The binder covers a patch of the target where a helix lies beside a β-strand, with short loops closing off the ends. The target is an ACT domain-containing protein from Fructilactobacillus sanfranciscensis, and the binder is a 63-residue minibinder. Both the structures and the binding outcomes here are computed; nothing has been measured.

Target sequence: MTIAKKYIVNKELLPTILPKVVKAYKLLDSGKAKSISNAAKQIGISRDVIYKYRGLISDYDDSELSKKVIFSVRINDQYGVMSKILTVISKNDASVITINMTLPIHKEAVINFTIDTHQLRESLHEMLDEINELPEIISVNLISAE
Starting binder, the first parent: SNYSRENQRLVLAVMRMFVRGRMSRRILYQAFEYMTEEQREIGREYMRLYREEGAQAILELRV

Modelled complex:
């Protein structure tokens, strides 16, 4: 069995029936429609269309595709590096949720970042590599990726 | 003031994250605690500009 490819496309590229089908699925999932017949009536589409596309189309859901990532950065205790790390995160369109810092031990400090990567332009791996290439960085460790 | 152009660009990028809602004010101030004194001075200047002239002034600023 071959796993089917999926695409994310702008809604404006779709025939108007497809966004309506997605609205029907949302009504069913939320309980605002009690049956497929009820969802079809509320949206103004046929039951056949709802069945036809079942499991084939869904909204791009920021919360379902939103990935919270926790990574740590071990640095030589140099205050100037924070602005460089944040600039890399900014260039990759990530949002910073938390920053937690440890006090330096033997001139090394650890900074823990939690970021939201749902709009990340490039791979997480590539962004972390870019941070790791900064001269002040001893290491970068991925702790958790959702 | 005679600030490094690199420092101005770095702090401006951080300020733009803040004004675009990609970090909170609290996180911005935590980040400043780990910056050099010059970077913090630049940050204070950009925060003053933000307070006086709003987010668009930060977004339009060129260094």
């Amino acid at each position: 069995m071959t796993i089917a490819k999926k695409y994310i496309v702008n809604k404006e590229l779709l025939p108007t029936i497809l966004p309506k089908v997605v609205k029907a699925y949302k009504l069913l999932d939320s309980g605002k429609a009690k049956s497929i017949s009820n969802a079809a009536k509320q949206i103004g589409i046929s039951r056949d269309v709802i069945y036809k596309y079942r499991g084939l189309i869904s909204d791009y859901d920021d919360s379902e595709l939103s990935k919270k990532v926790i990574f740590s950065v071990r640095i030589n205790d140099q205050y100037g590096v924070m602005s460089k790390i944040l600039t890399v995160i900014s260039k990759n369109d990530a949002s910073v949720i938390t920053i937690n810092m440890t006090l330096p031990i033997h001139k090394e400090a650890v900074i823990n970042f939690t970021i939201d990567t749902h709009q990340l332009r490039e791979s997480l791996h590539e962004m972390l590599d870019e941070i790791n290439e900064l001269p002040e960085i001893i290491s970068v460790n991925l702790i958790s990726a959702e | 003031s005679n600030y490094s152009r690199e420092n101005q660009r770095l702090v401006l990028a951080v300020m733009r994250m803040f004004v675009r809602g990609r970090m909170s004010r609290r996180i911005l101030y935590q980040a400043f605690e780990y910056m050099t004194e010059e970077q913090r001075e630049i940050g204070r200047e950009y925060m003053r500009l933000y307070r006086e002239e709003g987010a668009q002034a930060i977004l339009e600023l060129r260094v």

On the target, the helix contributes Met82, Ser83, Lys84, Leu86, Thr87 and Ser90. The strand contributes Ser95 through Met101, the loops Tyr79 and Asp93. The binder's first helix lays Leu10, Ala13, Val14 and Met17 along the target helix. Arg22 and Met23 sit in a loop near the start of the strand, and Ile27, Gln30 and Tyr34 follow on the second helix. Met35, in the next loop, and Gln39, on the third helix, both meet Ser83.

The first change is Q39L, on the binder's third helix. Owing to Q39L, the complex is predicted to weaken greatly. In the parent, Gln39 hydrogen-bonds to target Ser83. With leucine the model finds no reliable placement, so no new contacts can be read. The likely reason is that leucine cannot replace that hydrogen bond.

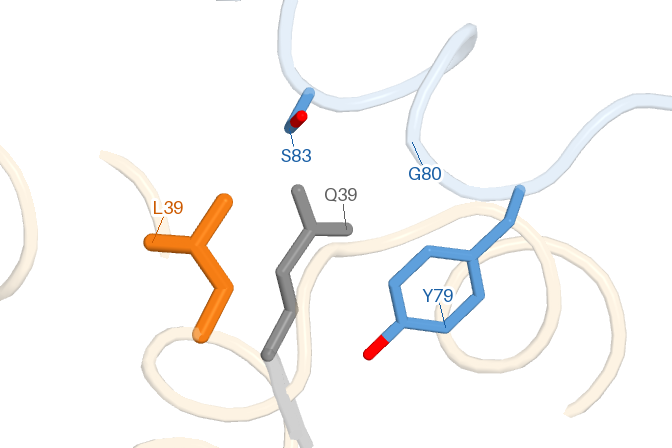
Q39L in close-up, old side chain gray, new one orange, and target residues Tyr79, Gly80 and Ser83 blue. These views use one predicted model apiece and draw its polar contacts as dashes; the description keeps to bonds found in a majority of the models.

Next comes L10A, on the first helix. The change probably leaves the binder holding the target about as tightly as the parent does, by prediction. Leu10 lies against target Lys84 and Thr87; Ala10 only grazes Ser83 and Thr87, and the neighboring Ala13 loses its contact with Thr87. The modelled interface seems able to spare this packing. The parent stays.

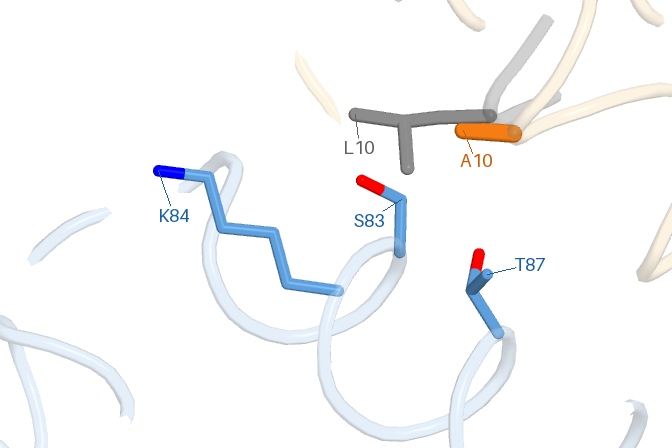
L10A in close-up, with target residues Ser83, Lys84 and Thr87.

Y34H changes the second helix. Predicted standing against the parent: it falls far short. Tyr34 rests on target Tyr79, Met82 and Met101, a largely hydrophobic group. The histidine variant yields no trustworthy pose. Histidine is smaller and more polar than tyrosine, which probably suits these neighbors less well.

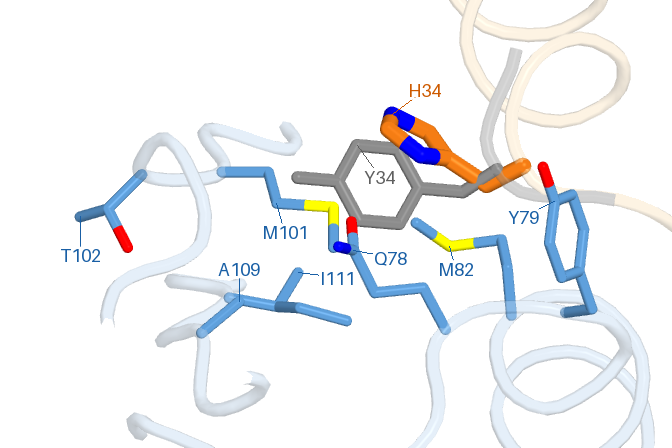
Y34H in close-up, with target residues Gln78, Tyr79, Met82, Met101, Thr102, Ala109 and Ile111.

Q39M returns to the third helix. Carrying it, the binder is expected to attach to the target much less firmly. Met39 still touches Ser83, but by packing, without the hydrogen bond. The whole pose shifts: Leu10 trades Lys84 and Thr87 for Leu86, Ala13 loses Thr87, and Met17 picks up Thr98 and Ile99. Those gains do not rescue the variant, perhaps because methionine leaves the polar serine unsatisfied.

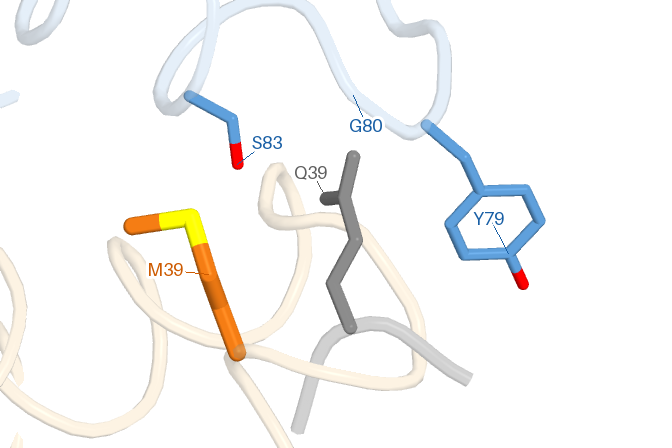
Q39M in close-up, with target residues Tyr79, Gly80 and Ser83.

L10I revisits the first helix. Due to this change, the interaction is predicted to be badly undermined. The parent's Leu10 packs against Lys84 and Thr87, while the isoleucine variant gives no dependable pose. Since alanine is tolerated here, lost packing alone is a poor explanation; isoleucine's branching close to the backbone may fit badly, but the contacts cannot confirm it.

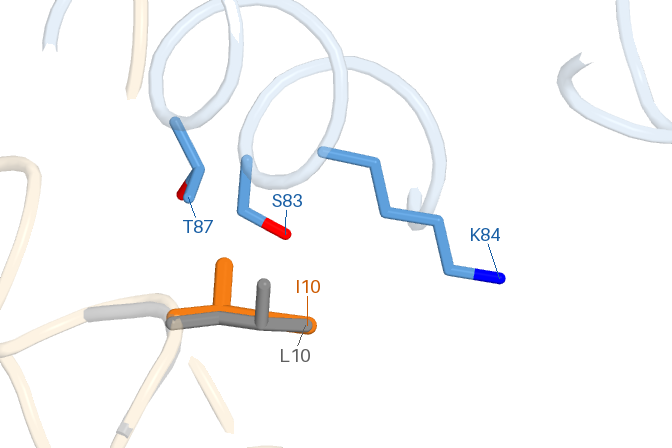
L10I in close-up, the variant laid onto the parent's pose, with target residues Ser83, Lys84 and Thr87.

R22E reverses a charge in the loop after the first helix. Owing to R22E, the modelled complex weakens severely. Arg22 forms a salt bridge with target Asp93, packs on Asp93 and Ser95, and makes a backbone-to-backbone hydrogen bond with Val96. Glutamate leaves no reliable pose. Its negative charge would most likely repel Asp93.

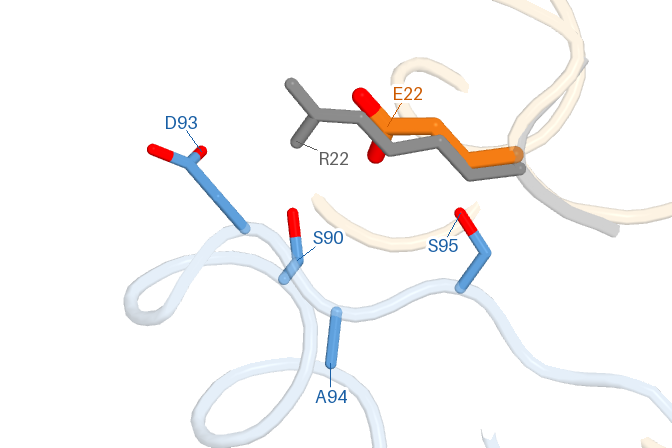
R22E in close-up, with target residues Ser90, Asp93, Ala94 and Ser95.

A31F puts a large ring on the second helix. It probably leaves the binder holding the target far less tightly, the model suggests. Ala31 makes only light contact with target Met82, Leu86 and Ile99. The phenylalanine variant has no credible placement; the likeliest reading is that there is too little room for the ring.

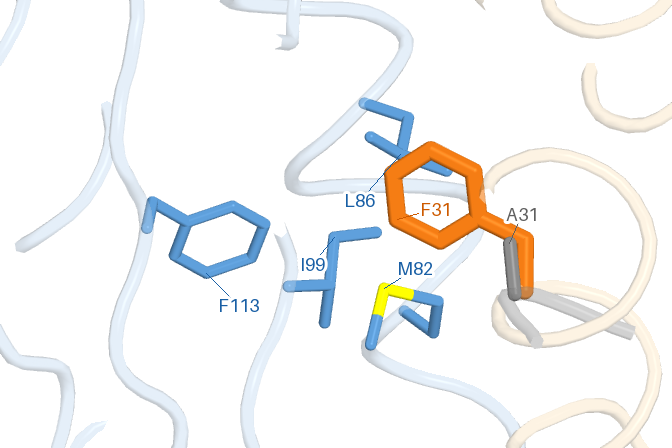
A31F in close-up, the variant laid onto the parent's pose, with target residues Met82, Leu86, Ile99 and Phe113.

M23Q makes a loop residue polar. Predicted standing against the parent: well below it. Met23 packs against Leu86 and Val96, two hydrophobic target residues. With glutamine the pose is no longer dependable. An amide is probably a poor partner for those two side chains.

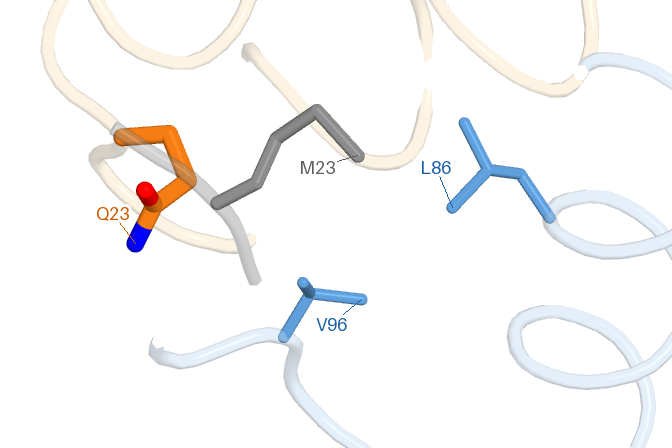
M23Q in close-up, the variant laid onto the parent's pose, with target residues Leu86 and Val96.

A13L enlarges a small residue on the first helix. Carrying A13L, the binder is predicted to attach much less firmly. Leu13 keeps the contact with Thr87 that Ala13 had, and Val14 gains one with Ser83. The contacts therefore show no loss that would explain the drop; the extra bulk may be costly in a tight spot, but that is a guess.

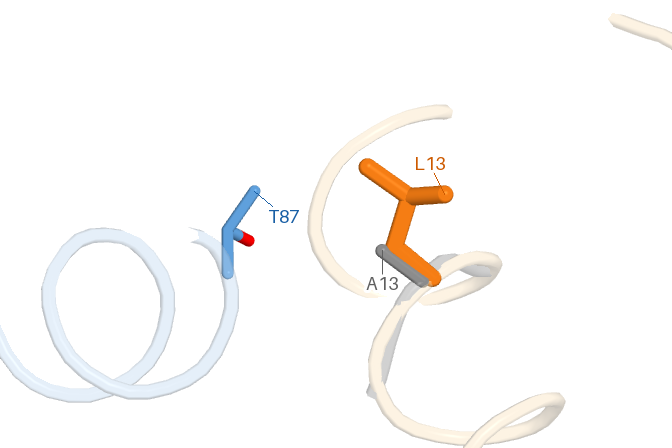
A13L in close-up, with target residue Thr87.

M35L alters the loop between the second and third helices. Due to this change, the interaction is expected to be heavily undermined. Met35 packs on target Ser83, and the leucine variant offers no reliable pose to compare. Both side chains are hydrophobic, so polarity does not explain the result. Leucine's shorter, branched shape might.

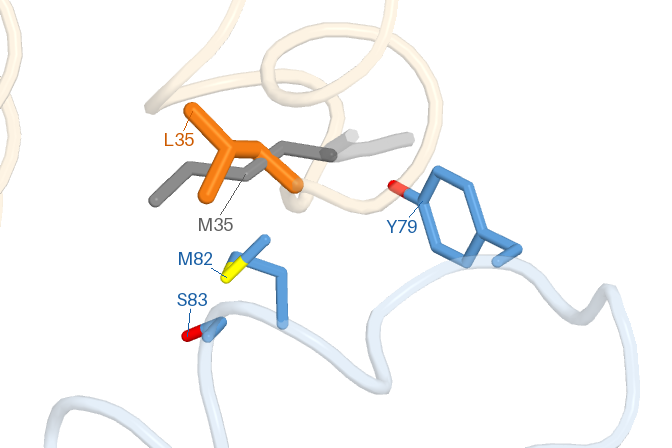
M35L in close-up, with target residues Tyr79, Met82 and Ser83.

R22N takes the charge off the loop arginine. Owing to R22N, the complex weakens greatly in the prediction. The parent's salt bridge to Asp93 is not available to a neutral asparagine, and the model settles on no trustworthy placement. Removing the positive charge thus appears about as harmful as reversing it.

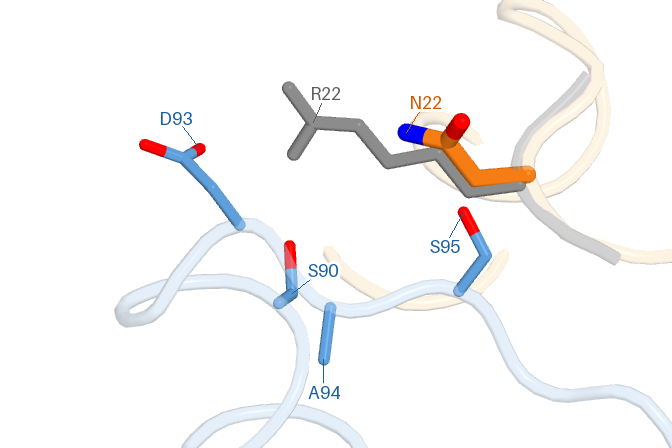
R22N in close-up, the variant laid onto the parent's pose, with target residues Ser90, Asp93, Ala94 and Ser95.

R22K keeps the charge but changes the side chain. It probably leaves the binder holding the target just as tightly, by prediction. Lys22 still packs on Ser95 and retains the backbone hydrogen bond with Val96. It gives up the Asp93 contacts and gains a hydrogen bond to target Gln119. A positive charge near Asp93 may be what matters, even without a direct salt bridge. The parent keeps its arginine.

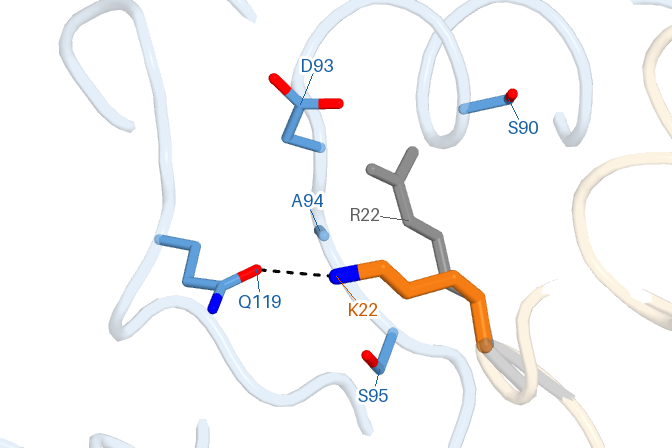
R22K in close-up, with target residues Ser90, Asp93, Ala94, Ser95 and Gln119.

I27R places a charge on the second helix. Predicted standing against the parent: far behind. Ile27 packs on target Val96, Thr98 and Ile99, along the strand. With arginine no reliable pose remains. Burying a charged side chain against valine and isoleucine is probably unfavorable.

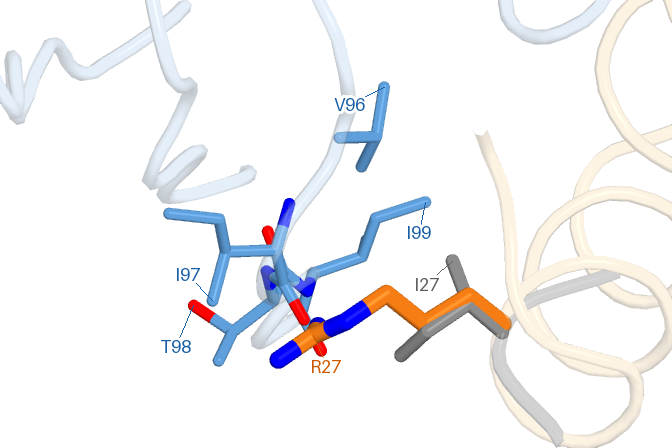
I27R in close-up, the variant laid onto the parent's pose, with target residues Val96, Ile97, Thr98 and Ile99.

V14S swaps a hydrophobic residue on the first helix for a small polar one. Carrying V14S, the binder is predicted to attach to the target more firmly, so this variant becomes the new parent. Val14 packs on Leu86, which Ser14 scarcely reaches. Elsewhere, Met35 gains a contact with Met82. The smaller side chain may let the neighboring surfaces settle better, though the contacts only hint at this.

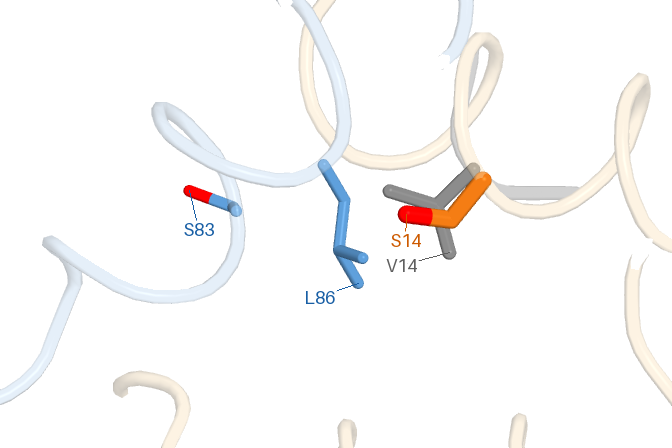
V14S in close-up, with target residues Ser83 and Leu86.

Q30W, tried on the Ser14 parent, brings a large aromatic to the second helix. Due to Q30W, the interaction is predicted to be strongly undermined. Gln30 packs on Ile99 and its side chain hydrogen-bonds to that residue's backbone. Trp30 packs on Ile99, Asn100 and Met101, so it touches more of the strand but loses the hydrogen bond. That loss is the likeliest cause.

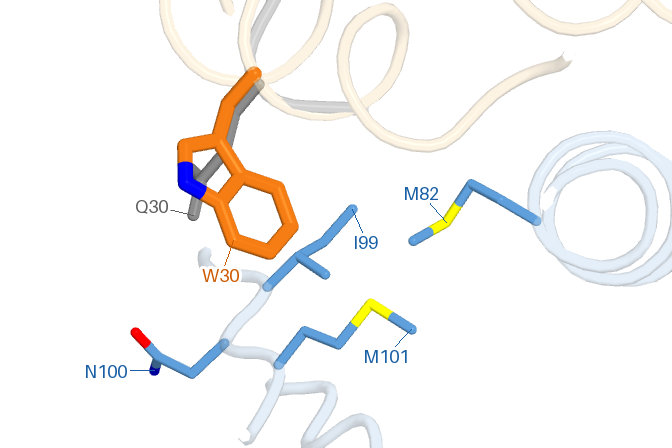
Q30W in close-up, the old binder laid onto the new pose, with target residues Met82, Ile99, Asn100 and Met101.

M35F, also on the Ser14 parent, puts an aromatic ring in the loop before the third helix. Owing to M35F, the modelled complex strengthens, and the variant is carried forward. Met35 packs on Met82 and Ser83; Phe35 keeps both and adds Leu86. Tyr34 also gains a backbone-to-backbone hydrogen bond with Gly80. The broad hydrophobic ring probably suits the two hydrophobic neighbors.

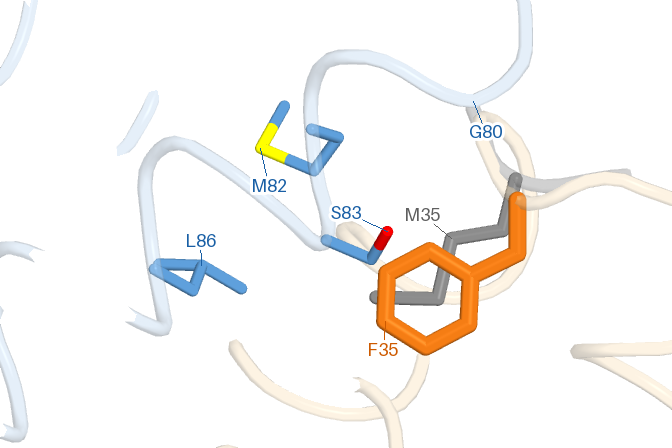
M35F in close-up, with target residues Gly80, Met82, Ser83 and Leu86.

The best design is therefore the start plus V14S/M35F, and it is predicted to bind far better than the start.

Final binder: SNYSRENQRLVLASMRMFVRGRMSRRILYQAFEYFTEEQREIGREYMRLYREEGAQAILELRV

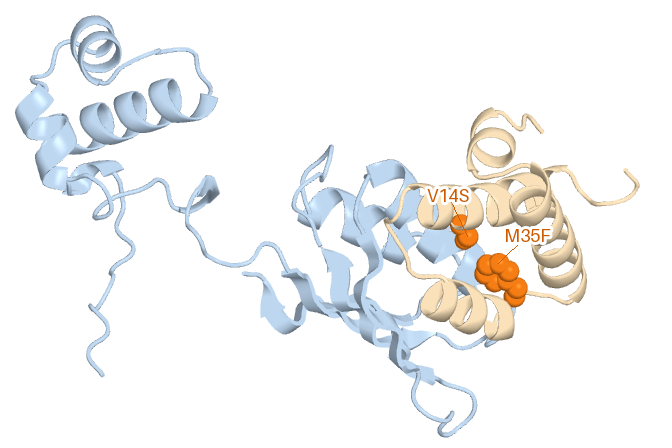
The whole final complex, target pale blue and binder pale orange, with the side chains that differ from the start as orange spheres.

What this target seems to want, as far as the predictions go, is a binder that matches each part of the patch in kind. Against the strand, they favor a hydrophobic residue at 27 and a glutamine at 30 that can hydrogen-bond to the backbone of Ile99. Near Asp93, position 22 needs a positive charge: arginine and lysine serve equally, while asparagine and glutamate fail. Methionine at 23 outdoes glutamine beside Leu86 and Val96.

Around Met82, the predictions favor tyrosine at 34 and phenylalanine at 35, where methionine is acceptable and leucine is not. Glutamine at 39 should stay to hydrogen-bond with Ser83, since neither hydrophobic replacement works. Along the target helix, small residues do well: alanine at 13, serine at 14, and either leucine or alanine at 10, but not isoleucine. Alanine at 31 also resists enlargement. The things to avoid are added bulk at 13 and 31, charge at 27, and trading away the hydrogen bonds at 30 and 39 for greasy contact.